Engineer: An aspartate sits on a helix among the largely hydrophobic side chains of this site on coenzyme PQQ synthesis protein D (PqqD), from Pseudomonadota.

The target sequence is: MFSANARINKRQDQLTSEIDGKVILLEADSGKYFAFDDISTDIWNRLDTTPLLADLCNALAKDYDADLKTIQMDVYKLISMLASNNLIEISE

The starting nanobody is: QLQLVESGGGLVQAGGSMRLSCAASGTLEIVSMGWHRQAPGKQRELVAKIFFGTAKYDDSVKGRFTISRDNTKNTVYLQMNSLKVEDTAVYYCAADVYETIPYTYWGQGTQVTVSS

Predicted complex (target, then binder):
């Protein structure tokens, strides 16, 4: 569980592309490809300017048809997947 | 491998309602599921997509269609209300997975026909 004050930092040494507005990412240590859908891409791109978890979720709640609690849980699931695959680092 | 099976299509009168279901089978971890549609002579277009619980809708269906997902069964539903003749199309279930090629899997499609 990440606190609302968690800061989400992208790892710098990943190779990224965008194809048709969707992120494709090569994680260098594992050699795995990650293809993000449009929602995951939007969240990923927002991390550049809105890395605090609470602020990120509040911003997404303005743009998506879901209540804040649902968005918080979905972002948590995505962030957990990204961290477990060495795509981000989390500081609290 | 991932297999998607749609059900629930058919014929309905304008103003009516219909519910589509799509069950995914396989071992792949699904990130998002959704529905696209293709009307005769038109390109396939996104109808609705759900990322675990967060939904996104095409403007033409907002307020009329509701997407929902049962993550424990890898099943997505599309509740279609206030149907219009313009909603007539083949509806395709789609599922996105992160770590595979292809990263989008498609169902066979189910016909929805809305009569006036």
């Amino acid at each position: 569980m990440f606190s609302a004050n968690a800061r989400i930092n992208k790892r710098q040494d990943q190779l990224t592309s965008e194809i048709d507005g969707k992120v494709i990412l090569l994680e260098a240590d594992s050699g795995k490809y990650f293809a993000f859908d449009d929602i995951s891409t939007d969240i990923w791109n927002r991390l550049d300017t809105t890395p605090l978890l609470a602020d990120l979720c509040n911003a997404l709640a303005k743009d998506y048809d879901a209540d804040l609690k649902t968005i918080q849980m979905d972002v948590y699931k995505l962030i957990s997947m990204l961290a477990s695959n060495n795509l981000i680092e989390i500081s609290e | 491998q991932l297999q998607l099976v749609e059900s629930g299509g058919g014929l309905v009168q304008a103003g009516g309602s219909m519910r589509l279901s799509c069950a995914a089978s396989g071992t792949l971890e699904i990130v998002s599921m959704g529905w696209h549609r293709q009307a005769p002579g038109k390109q396939r277009e996104l109808v609705a997509k759900i990322f675990f619980g967060t939904a996104k809708y095409d403007d033409s269906v907002k307020g009329r269609f509701t997407i929902s997902r049962d993550n424990t069964k890898n099943t997505v539903y599309l509740q279609m209300n206030s149907l219009k003749v313009e909603d007539t199309a083949v509806y395709y279930c789609a599922a996105d997975v992160y770590e595979t090629i292809p990263y989008t899997y498609w169902g066979q499609g189910t016909q929805v026909t809305v009569s006036s």

Analyst: That is the target's Asp74, with each chain numbered sequentially rather than by an antibody scheme. All structures and outcomes here are a model's predictions, and none is a laboratory measurement. Each variant is compared with the template, the best design so far.

Engineer: What about threonine 54 to isoleucine with alanine 55 to phenylalanine, in the binder's CDR2?

Analyst: Thr54 rests against the target's Tyr64 and Ala66 and hydrogen-bonds to Asp74 through both backbone and side chain. Ala55 grazes target Tyr64 and Asp65. The pair is predicted to be harmful, and the model cannot place the binder reliably. Losing the threonine hydroxyl may matter, as may the added bulk next door.

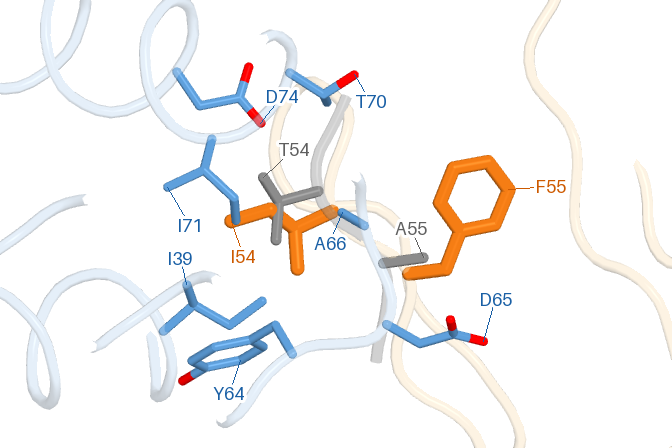
Threonine 54 to isoleucine and alanine 55 to phenylalanine near target Tyr64, Asp65 and Asp74, with old side chains gray, new ones orange and target residues blue. Throughout, dashed lines are the polar contacts of just the one model drawn; the text follows the consensus of the predictions, so the two can differ.

Engineer: And serine 32 to glycine, in CDR1?

Analyst: Ser32 hydrogen-bonds to the target's Asp37. This variant is less likely to bind, by the model, and its placement is uncertain. Glycine has no hydroxyl to offer the carboxylate, which is a plausible cause.

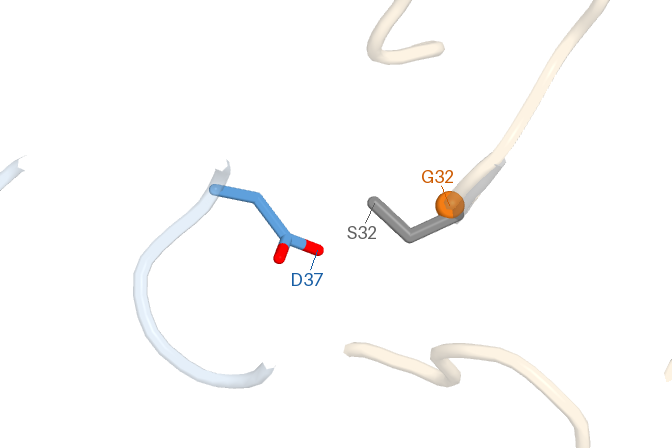
Serine 32 to glycine beside target Asp37, laid onto the template's pose.

Engineer: Back in CDR2, how does phenylalanine 51 to tyrosine fare?

Analyst: Phe51 lies against the target's Ile39, Asp74 and Leu78. The change is computed to be unfavorable, with no dependable arrangement of the complex. The extra hydroxyl may crowd this mostly nonpolar spot or be costly to bury.

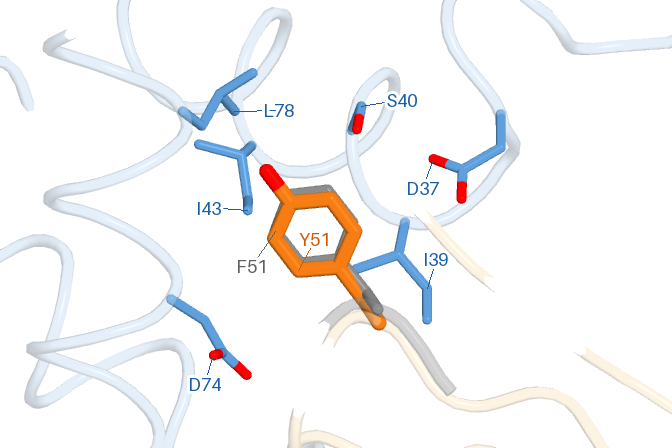
Phenylalanine 51 to tyrosine among target Ile39, Asp74 and Leu78.

Engineer: What about phenylalanine 52 to asparagine?

Analyst: Phe52 leans on the target's Lys77. Replacing it is predicted to be harmful, and the new contacts are unclear. A ring can cover the hydrocarbon stretch of a lysine, which a short polar amide probably does poorly.

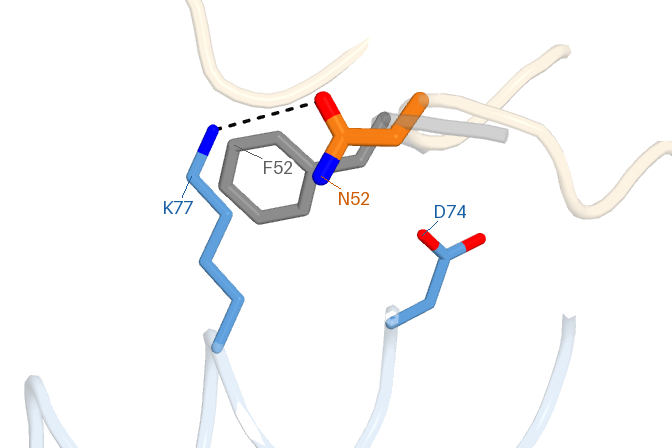
Phenylalanine 52 to asparagine near target Asp74 and Lys77.

Engineer: And phenylalanine 51 to histidine?

Analyst: This again replaces the ring on target Ile39, Asp74 and Leu78. By the model, the variant is less likely to bind, and no clear pose emerges. Histidine is flat but polar, suggesting that ring shape alone is insufficient here.

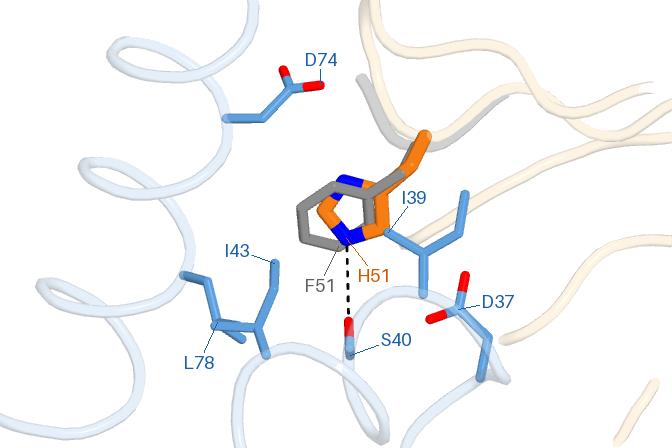
Phenylalanine 51 to histidine among target Ile39, Asp74 and Leu78.

Engineer: Suppose phenylalanine 51 to valine comes with phenylalanine 52 to tyrosine.

Analyst: Between them, the original rings cover the target's Ile39, Asp74, Lys77 and Leu78. The combination is computed to be unfavorable and leaves the binder's position in doubt. Valine may be too short, or the tyrosine hydroxyl unwelcome; their effects cannot be separated.

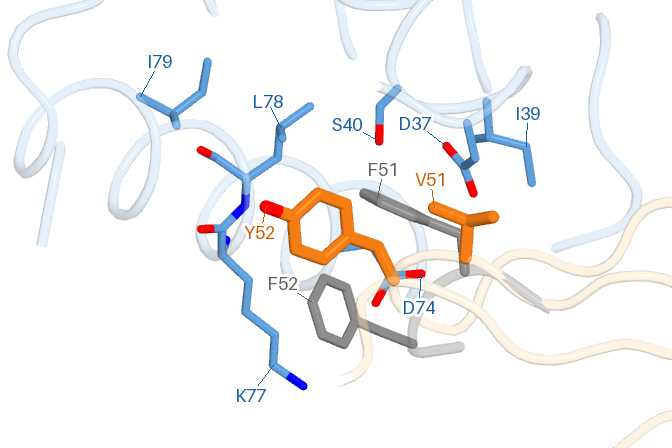
Phenylalanine 51 to valine and phenylalanine 52 to tyrosine near target Ile39, Lys77 and Leu78, laid onto the template's pose.

Engineer: What does alanine 55 to proline do?

Analyst: Ala55 only brushes the target's Tyr64 and Asp65. This variant is far more likely to bind, by the model, and becomes the template. Pro55 itself hardly meets target Asp65, but binder Phe52 now reaches target Leu78, and binder Lys56 settles against target Ile39. Binder Lys49 also no longer sits near the like charge of target Lys22. Proline restricts the backbone, so it probably holds CDR2 in a shape that presents its neighbors better.

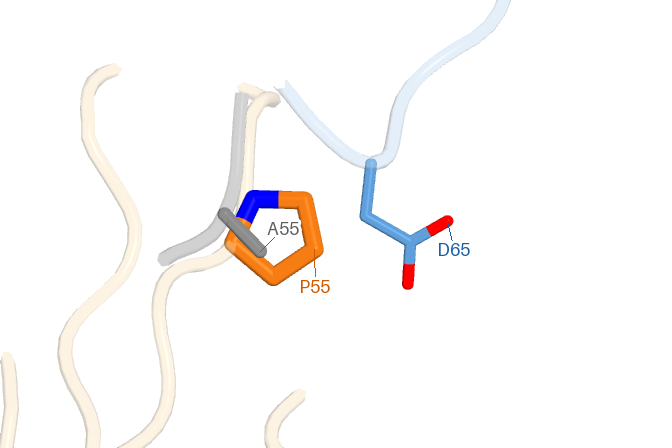
Alanine 55 to proline beside target Asp65.

Engineer: On that template, what about phenylalanine 51 to leucine?

Analyst: Here Phe51 touches the target's Ile39, Ser40, Ile43, Asp74 and Leu78. The change is predicted to be harmless but brings no gain, so the template stays. Leu51 keeps only Ile39 of those partners, and target Asp37 loses its hydrogen bond with binder Ser32 and its salt bridge with binder Lys49. The contacts don't explain the tolerance, though a sizable nonpolar side chain may be enough.

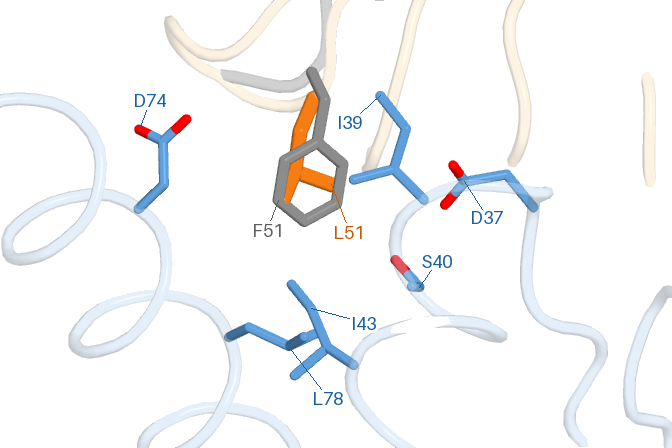
Phenylalanine 51 to leucine among target Ile39, Ile43 and Leu78.

Engineer: In CDR3, how about tyrosine 103 to glutamate?

Analyst: Tyr103 sits on Tyr33 and Ala35 of a target strand. The change is computed to be unfavorable. Glu103 still touches target Ala35 and forms a salt bridge with Lys22, but that apparently fails to repay the lost aromatic packing.

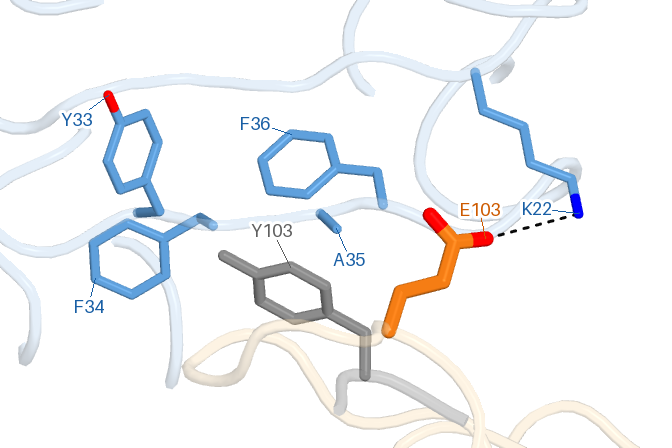
Tyrosine 103 to glutamate near target Lys22, Tyr33 and Ala35.

Engineer: And aspartate 96 to arginine, in the same loop?

Analyst: Asp96 presses against the target's Asp37, although both are negative. Reversing the charge is predicted to be harmful. Arg96 hydrogen-bonds to the backbone of target Ala35 and Phe36 instead of pairing with Asp37, and binder Phe51 loses touch with target Ser40. The long side chain may disturb the local fit.

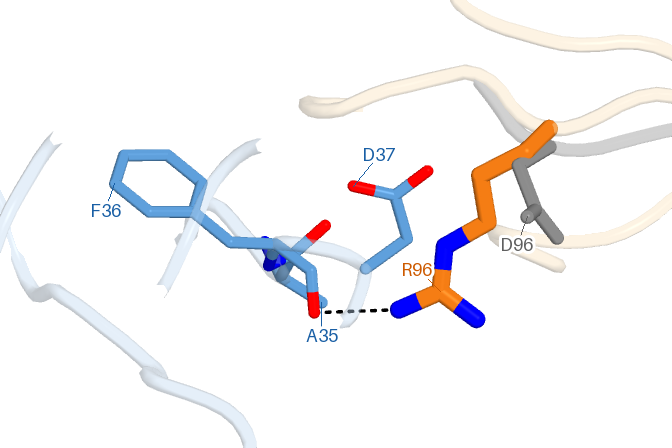
Aspartate 96 to arginine beside target Ala35, Phe36 and Asp37.

Engineer: What happens with lysine 56 to tyrosine, in CDR2?

Analyst: Lys56 forms a salt bridge with the target's Asp38 and lies along Ile39. The variant is far less likely to bind, by the model, with no trustworthy pose. Tyrosine cannot supply the positive charge, so the lost salt bridge is the likely cause.

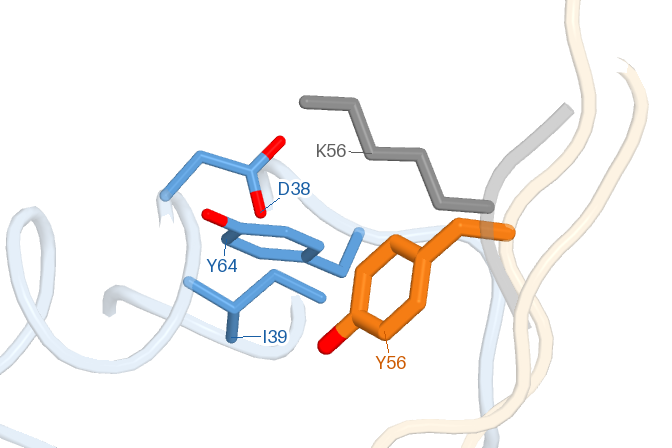
Lysine 56 to tyrosine near target Asp38, Ile39 and Tyr64.

Engineer: How about phenylalanine 51 to proline with tyrosine 98 to alanine?

Analyst: Phe51 occupies the target patch around Ile39, Ile43 and Leu78. Tyr98, in CDR3, contacts target Phe36, Leu78 and Met81 and hydrogen-bonds to Ser40. Together the changes are computed to be strongly unfavorable, and the interface is unresolved. Removing both rings probably strips away much hydrophobic contact, though neither change can be blamed alone.

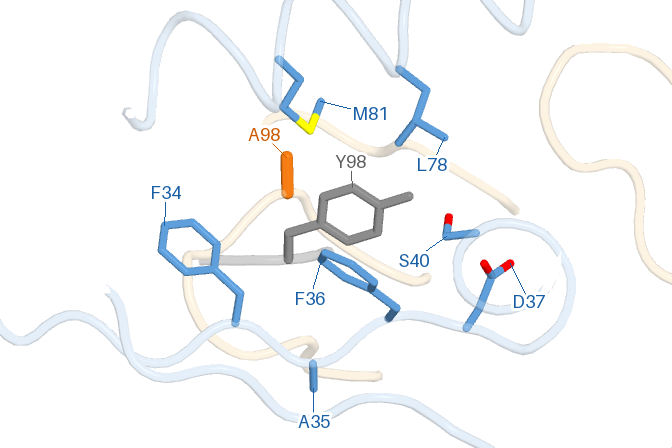
Tyrosine 98 to alanine near target Phe36, Ser40 and Met81, laid onto the template's pose.

Engineer: And phenylalanine 51 to serine, by itself?

Analyst: That replaces the same ring against target Ile39, Ile43 and Leu78. It is predicted to be very harmful, and the model finds no convincing placement. Serine is small and polar, so it presumably leaves those side chains uncovered.

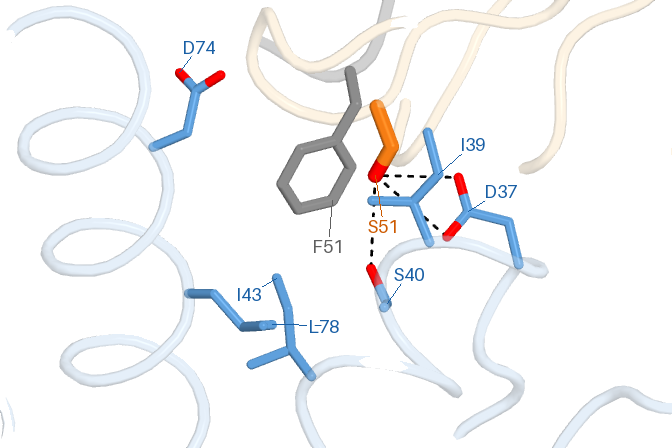
Phenylalanine 51 to serine among target Ile39, Ile43 and Leu78.

Engineer: What about glutamate 29 to methionine with glycine 53 to arginine?

Analyst: Glu29, in CDR1, touches the target's Met81, while the backbone of Gly53, in CDR2, hydrogen-bonds to target Asp74. The variant is about as likely to bind as the template, by the model, and is not kept. Both contacts persist, perhaps because neither requires a particular side chain.

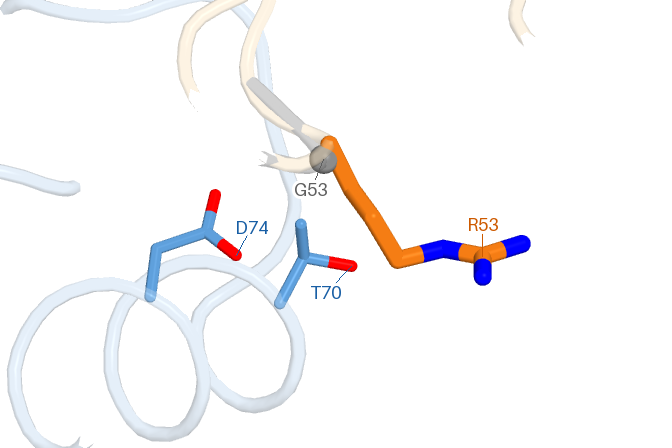
Glycine 53 to arginine near target Thr70 and Asp74.

Engineer: And glycine 53 to serine?

Analyst: Gly53 offers that backbone bond to target Asp74. The change is computed to be favorable and joins the template. Ser53 keeps the bond, and binder Phe52 gains contact with target Met81. The hydroxyl shows no target partner, so a subtle shift in loop shape may be responsible. Merely replacing glycine may not suffice, given the variant carrying arginine.

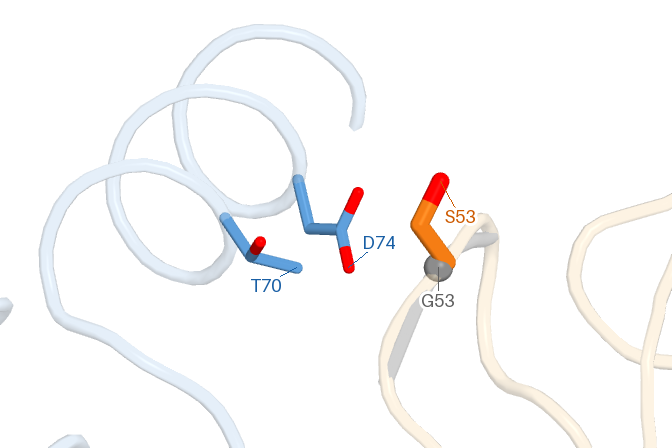
Glycine 53 to serine near target Thr70 and Asp74.

Engineer: In CDR3, what comes of tyrosine 98 to leucine with threonine 100 to glycine?

Analyst: Tyr98 pairs backbone to backbone with the target's Ala35, hydrogen-bonds to Ser40 and touches Phe36, Leu78 and Met81. Thr100 rests on target Tyr33. The pair is predicted to be helpful, and both changes enter the template. Leu98 keeps the backbone bond and nestles among target Phe34, Phe36, Met81 and Leu82, while Gly100 only skims target Tyr33. Binder Glu99 gains contact with target Lys32, and binder Glu29 leaves target Met81. Leucine may suit this nonpolar surface and glycine may let the loop adjust, but the credit cannot be divided.

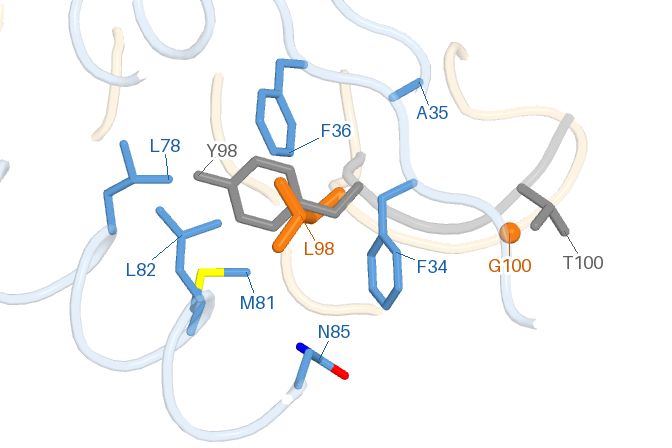
Tyrosine 98 to leucine and threonine 100 to glycine, with target Phe34, Phe36, Met81 and Leu82.

Engineer: What about leucine 98 to isoleucine?

Analyst: Leu98 meets target Phe34, Phe36, Met81 and Leu82. The change is computed to be neutral, so leucine stays. Ile98 retains target Phe36, Met81 and the backbone bond to Ala35, which may be the contacts that matter most there.

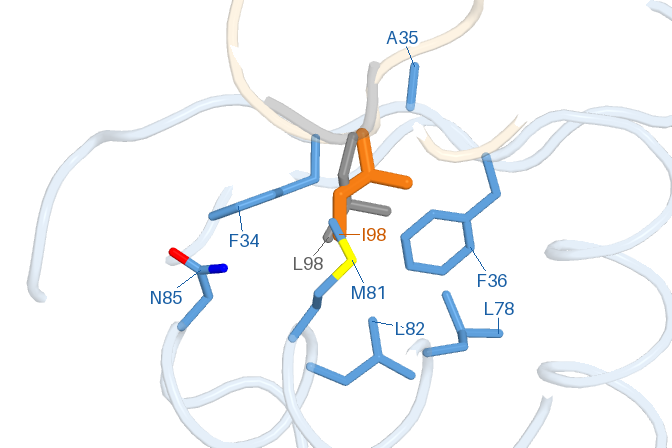
Leucine 98 to isoleucine near target Ala35, Phe36 and Met81.

Engineer: Which design comes out best overall?

Analyst: It carries glycine 53 to serine, alanine 55 to proline, tyrosine 98 to leucine and threonine 100 to glycine. By the model, it is far more likely to bind than the start, and its interface is predicted with confidence.

Its sequence is: QLQLVESGGGLVQAGGSMRLSCAASGTLEIVSMGWHRQAPGKQRELVAKIFFSTPKYDDSVKGRFTISRDNTKNTVYLQMNSLKVEDTAVYYCAADVLEGIPYTYWGQGTQVTVSS

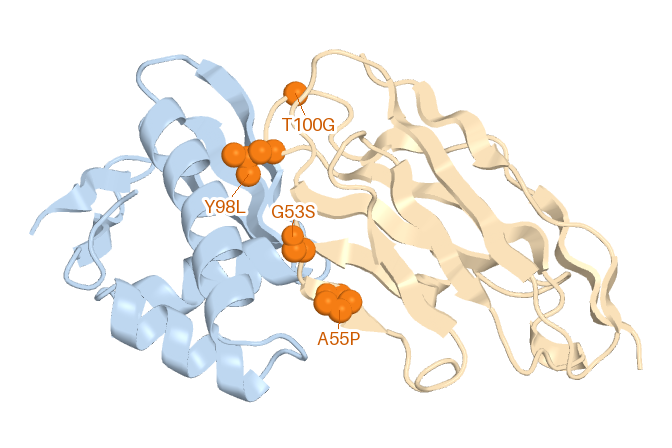
The whole final complex, with the target pale blue, the binder pale orange and side chains that differ from the start as orange spheres.

Engineer: So what does this target want from a binder?

Analyst: The predictions favor nonpolar side chains over its hydrophobic face. That means phenylalanine or leucine at binder position 51 against target Ile39, phenylalanine at 52 along target Lys77 and Leu78, and leucine or isoleucine at 98 against target Phe36 and Met81, accompanied by glycine at binder position 100. Binder Tyr103 adds packing on the target strand.

Around that core, they favor polar partners for the target's aspartates: binder Ser32 for Asp37, binder Lys56 for Asp38, and binder Thr54 with the neighboring backbone for Asp74. Proline at binder position 55 and serine at 53 seem to help by shaping CDR2.

They disfavor polar side chains at binder position 51, asparagine at 52, glycine at 32 and tyrosine in place of the charge at 56. They also weigh against arginine at 96 and glutamate at 103, even though each has an opposite charge nearby on the target.